Target, the putative glutathione-dependent formaldehyde-activating enzyme of Emericella nidulans: MSSSLPLHPLLDNGISQGKPNFPGGKLYCHCASNKVEITLTSDVLHNHACGCSKCWKPKGSIFSVVGVVPTSALSVTANASKLAIIDKNAPIQRYACKECGVHLYGRIEVEHPFKGLDFVHVELSEGGGKEGWQGVQFAGFVSSLIGQGLDPELVPGVRERLKSLGLENYDALSPPLMDAIATWNAKRDGVVFRSSL

Starting design, a 66-residue minibinder: ESELARELRQGNYTQEQLVKMLDMGLEALEEVMEEDFAGMTEETRRMMEELEILLRIIVEKLYAMQ

Structure prediction before any mutation:
């Protein structure tokens, strides 16, 4: 019954394995024409499903899928004037197409252990992320879905689906405890739970 | 289980006190999580295990008061 809850296009129908030494490729915004284009000269690393509220998610998905590349491997190769920074005061500066709202990349410009890394979404490639990019390797921040309004009673099933896909679930604490904390906080904050986001 | 966990389990606290303890524990957790993608050290692993025990006790007491 709950198997119809969309997780993400790169999760819902199985996880592609990727190709060794995949050389990278181009990612595009969703505009009909004059798409923002970024070019990656490497595959992504640490490609993962992320439940946090800050990551861009395709419409209807409860997770984001985020891969990491060195900043030196990423260049904006078309229509850079359509990019805007979502929050210039944030530690991770996220660049989105100001016409369609899709996030093309995140970049850390401040002194930080992750400085020099960019964050991208490989489903923005023409092959939808399945043409050789590293497959999703793990999931994180699943309890964050509760604070965004996902019914806490559905979350164990979401975790079970992730496990059945072969993904370890990297929460800071055990999943039952993380879910209980998130549920307490969401109720305290007046969140109204629903069966999908 | 640490001596602090045993004292927390046996003690009597108001809901307000437990909420404050929960918030303090989540603040500590947030600090660890902000460092988590640099790798997990032995000290970080032990901190996470202790936080797991302490926060579980606090959460169980909070839910028992509902």
């Amino acid at each position: 019954m709950s198997s119809s809850l969309p997780l993400h296009p790169l999760l819902d129908n199985g996880i592609s394995q990727g190709k060794p030494n995949f050389p990278g490729g181009k990612l595009y915004c969703h505009c009909a024409s004059n798409k923002v284009e970024i070019t990656l000269t490497s595959d992504v690393l640490h490609n993962h499903a992320c439940g946090c509220s800050k990551c861009w998610k395709p419409k209807g998905s409860i997770f984001s899928v985020v891969g990491v590349v060195p900043t030196s491997a990423l260049s904006v190769t078309a229509n850079a004037s359509k990019l805007a920074i979502i929050d210039k005061n944030a530690p991770i500066q996220r660049y989105a197409c100001k016409e369609c709202g899709v996030h093309l990349y995140g970049r850390i410009e401040v002194e930080h252990p992750f400085k020099g890394l960019d964050f991208v979404h490989v489903e923005l490639s023409e092959g939808g992320g399945k043409e050789g990019w590293q497959g999703v390797q793990f999931a994180g921040f699943v309890s964050s879905l509760i604070g965004q309004g996902l019914d806490p009673e559905l979350v164990p099933g979401v975790r079970e689906r992730l496990k059945s896909l072969g993904l370890e679930n990297y929460d800071a604490l055990s999943p039952p405890l993380m879910d209980a904390i998130a549920t307490w906080n969401a109720k305290r904050d007046g969140v109204v739970f629903r069966s999908s986001l | 289980e640490s001596e602090l966990a045993r004292e927390l389990r046996q003690g009597n606290y108001t809901q307000e006190q437990l909420v404050k303890m929960l918030d303090m524990g989540l603040e500590a957790l947030e600090e660890v999580m902000e460092e988590d993608f640099a790798g997990m050290t032995e000290e970080t692993r032990r901190m996470m295990e202790e936080l797991e025990i302490l926060l579980r006790i606090i959460v169980e007491k909070l839910y028992a008061m509902q």

The site centres on a target helix bearing Leu177, Ala180, Ile181, Trp184 and Arg188, together with the loop residues Ala172, Leu173, Ser174 and Phe114. The binder covers this largely hydrophobic surface with its second and third helices and the loop between them. Throughout, residues numbered above 100 are the target's, and the rest are the binder's.

Every structure and binding outcome here is computed, and none is measured. Each trial is compared with the parent sequence, the best design up to that point.

Trial 1. Does F37P+R56T tend to improve or spoil predicted binding?

Result: It improves it greatly, and this becomes the parent sequence. Phe37, in the binder's loop, rests against target Phe114, and Arg56 in helix 3 against Leu177. Their smaller replacements only graze those partners, while binder Leu55 gains contact with Leu177. Proline may stiffen the loop and threonine may let helix 3 settle closer, but neither substitution can be credited separately.

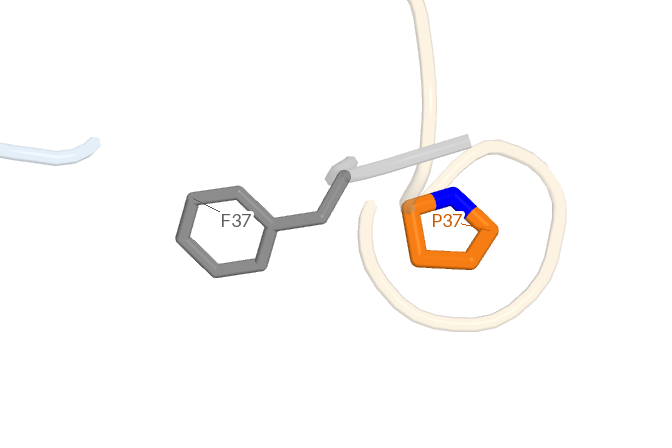
F37P, with the old binder laid onto the new pose, the old side chain gray and the new one orange; target residues, blue in close-ups, are too distant to draw here. Throughout, dashed lines are the polar contacts of just the one model drawn; the text goes by what most predictions agree on, which may be fewer bonds.

Trial 2. Is E52V predicted to make this a weaker binder?

Result: Yes, a far weaker binder. Glu52 in helix 3 lies against target Leu173 and Leu177 and hydrogen bonds to Ser174, including its backbone. With valine, the binder cannot be placed reliably. A valine side chain cannot form hydrogen bonds, so the likely cause is the loss of a polar anchor.

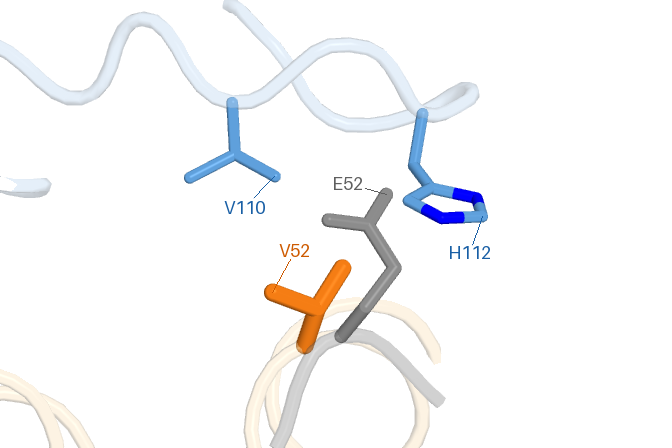
E52V, with the old binder laid onto the new pose and target Val110 and His112 drawn.

Trial 3. Does Q15E+Y63E make the modelled binder stickier to the target?

Result: No, much less sticky in the model. Gln15 in helix 2 touches target Trp184, while Tyr63 in helix 3 covers Ala180 and Trp184 and hydrogen bonds to their backbone. The variant has no dependable binding position. Added negative charge probably suits this nonpolar patch poorly, though either substitution could be responsible.

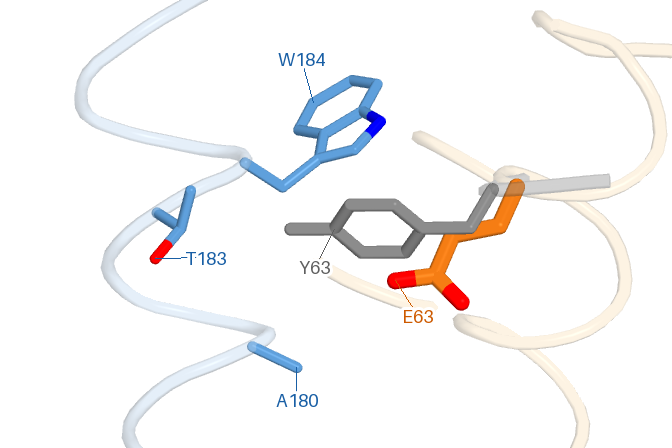
Y63E beside target Ala180, Thr183 and Trp184.

Trial 4. Is T56E+Q66F expected to improve or spoil binding?

Result: It is expected to spoil it badly. Thr56 only brushes target Leu177, and Gln66, at the binder's end, leans on Trp184. Glutamate brings charge near a leucine, and phenylalanine adds rigid bulk near the tryptophan. The predicted complex is too uncertain to show which matters.

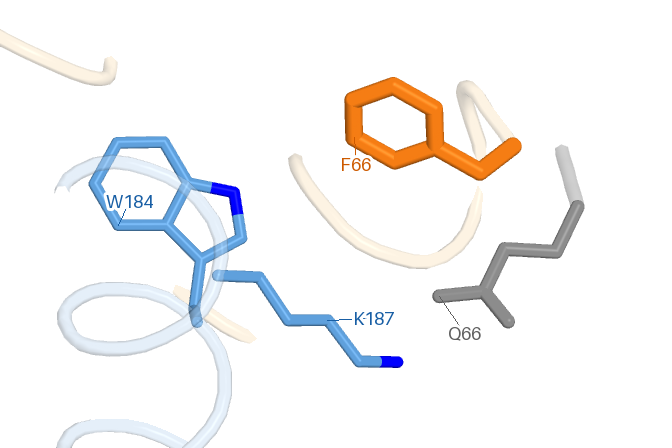
Q66F with target Trp184 and Lys187.

Trial 5. Does V19W make this a weaker binder in the prediction?

Result: Yes, a much weaker one. Val19 in helix 2 sits against target Arg188, and with tryptophan there, no trustworthy arrangement emerges. The large indole ring plausibly needs more room than this edge of the interface offers.

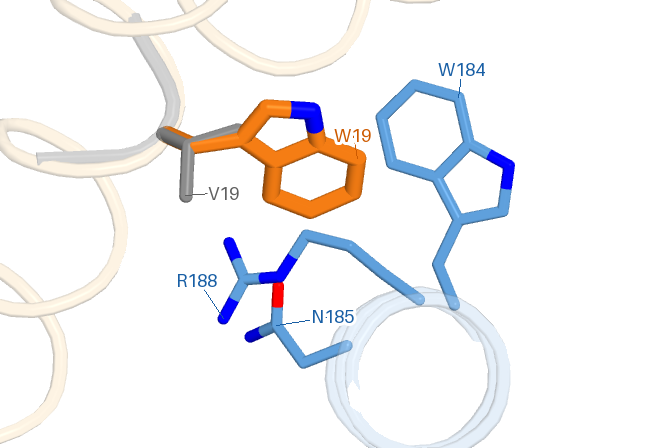
V19W near target Trp184, Asn185 and Arg188, with the old binder laid onto the new pose.

Trial 6. Is L22V+E52S predicted to make the binder stickier?

Result: No, far less sticky, with no settled placement. Leu22 in helix 2 contacts target Ile181, and Glu52 holds Ser174. Both replacements are shorter. Serine can hydrogen bond but may not reach as glutamate does, which would agree with trial 2, although valine at 22 could share the blame.

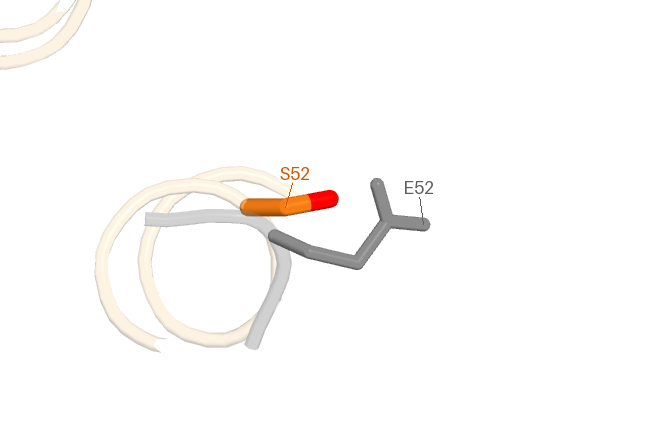
E52S, with the old binder laid onto the new pose and no target residue near enough to draw.

Trial 7. Does Q15S tend to improve or spoil computed binding?

Result: It probably spoils it. Gln15 reaches target Trp184, whereas serine makes no consistent contact, and binder Met48 also loses touch with Ala172. The longer side chain seems useful for covering the tryptophan, though the outcome is uncertain.

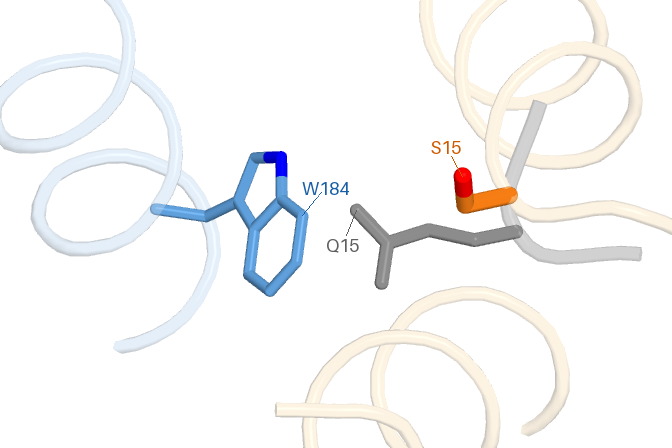
Q15S and target Trp184.

Trial 8. Is Y63F expected to make this a weaker binder?

Result: Yes, a weaker binder. Phenylalanine still covers target Ala180 and Trp184 and adds Thr183, but the hydrogen bonds to the target backbone disappear. Elsewhere, binder Leu22 gains Trp184, Pro37 gains Pro113, and Val59 trades Leu177 for Ala180. Only a hydroxyl has been removed, so its bonds appear to be worth more than the extra nonpolar contact.

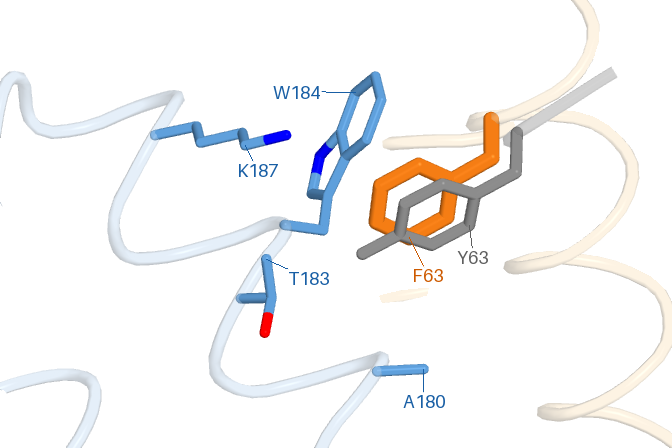
Y63F among target Ala180, Thr183, Trp184 and Lys187.

Trial 9. Does L29V+T56L make the binder stickier in the model?

Result: No, much less sticky, and its modelled position is unreliable. Leu29 in helix 2 lies over target Ala172 and Leu173, while Thr56 skims Leu177. Valine may leave a gap at the first spot, or leucine may crowd the second. This trial cannot separate the two.

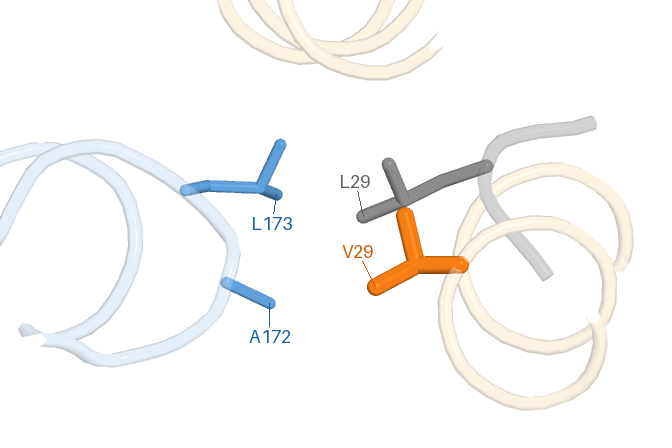
L29V with target Ala172 and Leu173.

Trial 10. Does T56F tend to improve or spoil predicted binding?

Result: It spoils it severely. Threonine hardly meets target Leu177, so a larger hydrophobic group might look helpful, yet phenylalanine leaves no convincing complex. Position 56 seems to prefer a small side chain, a reading that also fits the variants carrying glutamate and leucine there.

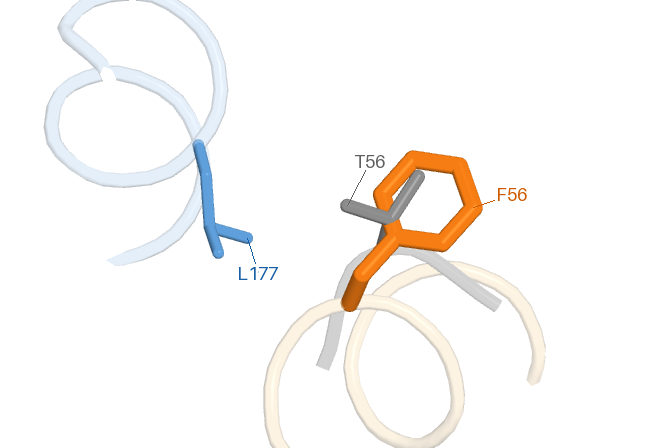
T56F next to target Leu177.

Trial 11. Is L26Q+L55F predicted to make this a weaker binder?

Result: Yes, weaker. In helix 2, Gln26 keeps the leucine's contact with target Ile181. In helix 3, Phe55 keeps Leu177 and Ile181 and adds Leu173. Binder Leu22 gains Trp184 and Pro37 gains Pro113, while Met48 loses Ala172. A polar amide against isoleucine, or a bulky ring in the centre of the interface, may cost more than the new contacts return.

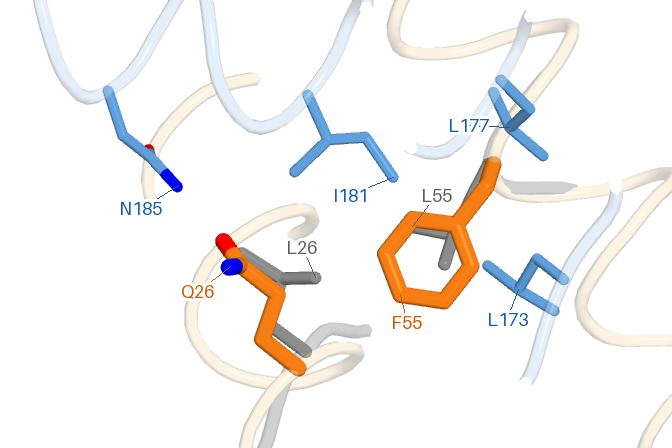
L26Q+L55F with target Leu173, Leu177, Ile181 and Asn185.

Trial 12. Is L22W+Y63A expected to make the binder stickier?

Result: No, far less sticky, and the prediction finds no firm fit. Alanine removes the ring and hydroxyl that Tyr63 offers to target Ala180 and Trp184. Tryptophan adds considerable bulk where Leu22 meets Ile181. Either could disrupt the interface.

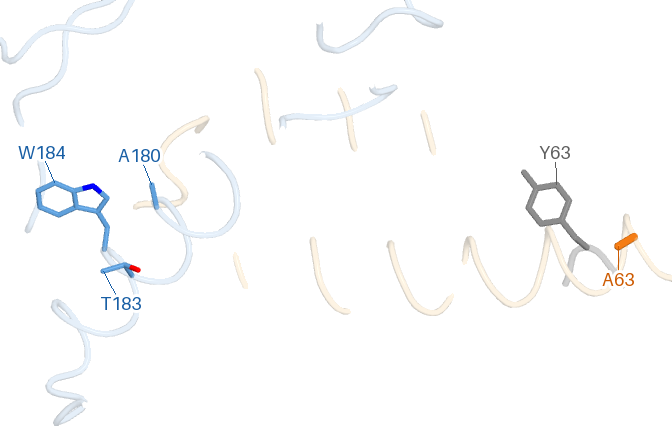
Y63A with target Ala180, Thr183 and Trp184.

Trial 13. Does Q10E+Y63E tend to improve or spoil modelled binding?

Result: It spoils it greatly, leaving the binder's placement in doubt. Gln10 in helix 1 has no regular target partner, whereas Tyr63 engages Ala180 and Trp184. Y63E also appears in trial 3, which makes it the likelier cause, though neither trial tests it alone.

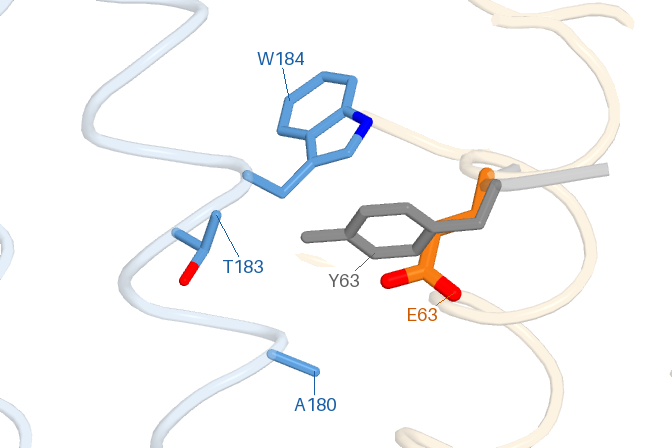
Y63E shown with target Ala180, Thr183 and Trp184.

Trial 14. Does Y63V make this a weaker binder in the prediction?

Result: Yes, far weaker, with no well-defined complex. Valine is hydrophobic but lacks tyrosine's reach over target Ala180 and Trp184 and its bonds to their backbone. The milder loss with phenylalanine suggests that the ring and the hydroxyl each contribute.

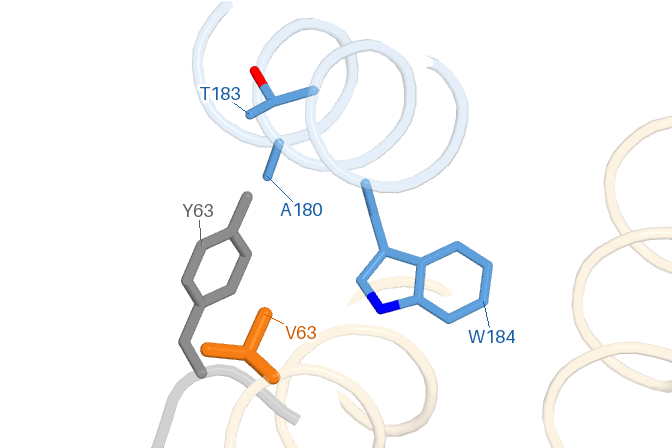
Y63V alongside target Ala180, Thr183 and Trp184.

Trial 15. Is E52M predicted to make the binder stickier?

Result: No, much less sticky, and its docking is uncertain. Methionine is long enough in principle to lie along target Leu173 and Leu177 as Glu52 does, but it cannot reproduce the carboxylate's bonds to Ser174. Taken with valine and serine, this points to a need for both reach and a strong hydrogen bond acceptor.

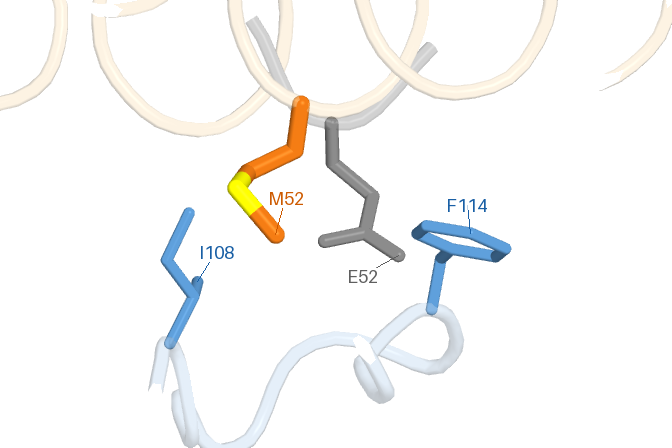
E52M, with the old binder laid onto the new pose and target Ile108 and Phe114 drawn.

Trial 16. Is T56R+E60N expected to improve or spoil binding?

Result: It is expected to spoil it. The restored Arg56 lies more fully against target Leu177 and hydrogen bonds to Ser174, while position 60 in helix 3 has no lasting contact before or after. Binder Pro37 gains His112 and Ala38 gains Phe114, but Gln15 loses Trp184 and Leu55 loses Leu177. Arginine may displace better packing, echoing trial 1, although E60N could also contribute, since asparagine favors helices less than glutamate does.

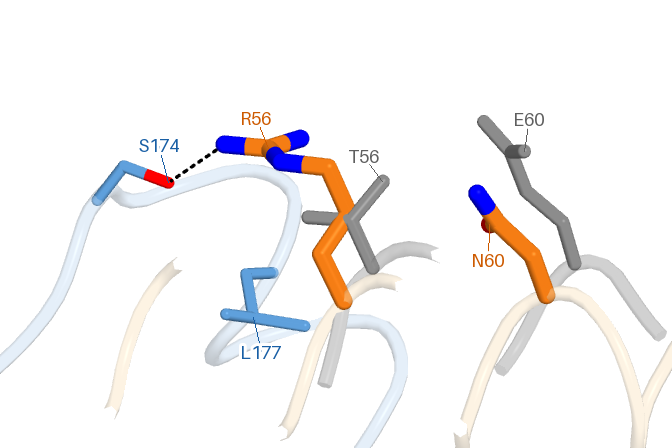
T56R+E60N with target Ser174 and Leu177.

Trial 17. Is E35K predicted to make this a weaker binder?

Result: Not weaker; it is predicted to be far stronger, in fact, and becomes the parent sequence. Glu35 in helix 2 has no consistent target contact. Lysine just grazes target Pro113, and binder Pro37 now settles against that residue too. These modest changes do not explain so large a gain. Reversing a charge on this acidic binder may help electrostatically.

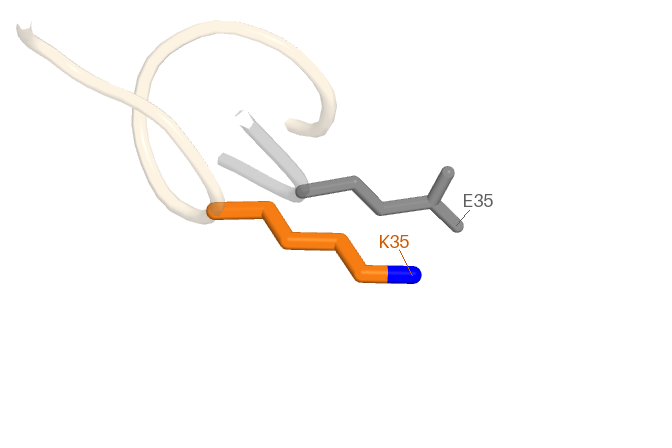
E35K, with no target residue close enough to draw.

Trial 18. Does V19E+L26I make the modelled binder stickier?

Result: Yes, slightly stickier in the model, and both substitutions join the parent sequence. Val19 by now touches target Trp184 as well as Arg188. Glutamate keeps those contacts and adds a hydrogen bond to Trp184 and a salt bridge with Arg188. Ile26 meets Ile181 as leucine does. The new polar bonds are a plausible source of the gain, but their effect is not isolated.

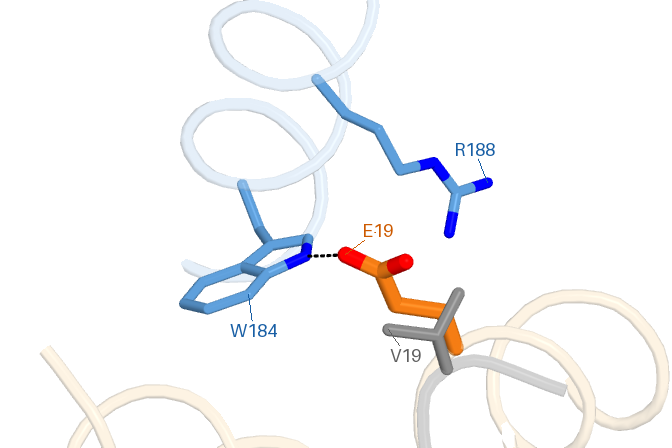
V19E with target Trp184 and Arg188.

Trial 19. Does A38F tend to improve or spoil predicted binding?

Result: It seems to do neither, so the parent sequence stays. Ala38 in the binder's loop has no stable target contact. Phenylalanine reaches target Phe114, but binder Pro37 loses Pro113, and the gain and loss may cancel.

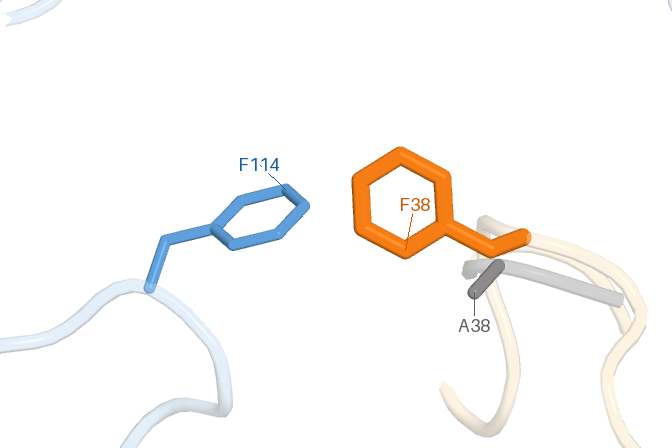
A38F beside target Phe114.

The best design overall comes from trial 18. It carries V19E+L26I+E35K+F37P+R56T, is predicted to bind far better than the starting design, and has a confidently modelled interface.

Its sequence: ESELARELRQGNYTQEQLEKMLDMGIEALEEVMEKDPAGMTEETRRMMEELEILLTIIVEKLYAMQ

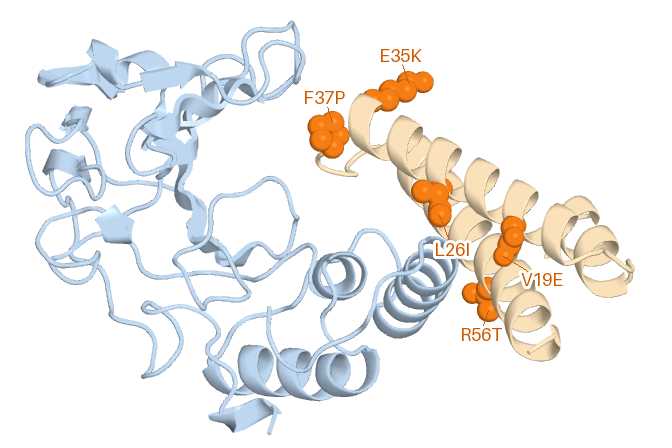
The whole final complex, with the target pale blue, the binder pale orange and the side chains that differ from the start as orange spheres.

Against this target, the predictions favor an aliphatic core held by well-placed polar groups. Binder Leu22, Ile26, Leu55 and Val59 cover the patch formed by target Leu177 and Ile181, while Leu29 and Met48 meet the loop around Ala172. Gln15, Leu62 and Gln66 gather around target Trp184. Variants that shrink, enlarge or add polarity to the core fare worse, though each carries a second substitution.

The clearest preferences are glutamate at binder position 52, bonding to target Ser174, and tyrosine at 63, offering both ring and hydroxyl to Ala180 and Trp184. Lysine is strongly favored over glutamate at 35. Proline at 37 with a small threonine at 56 is favored as a pair, as, more slightly, is glutamate at 19 with isoleucine at 26, where Glu19 joins binder Asp23 in pairing with target Arg188.

The predictions discourage bulky aromatic side chains at 19 and 56, and replacements that give up the hydrogen bonds at 52 or 63. Extra contact alone is a poor guide: phenylalanine at 38, 55 or 63 touches more of the target, yet none of those variants improves predicted binding.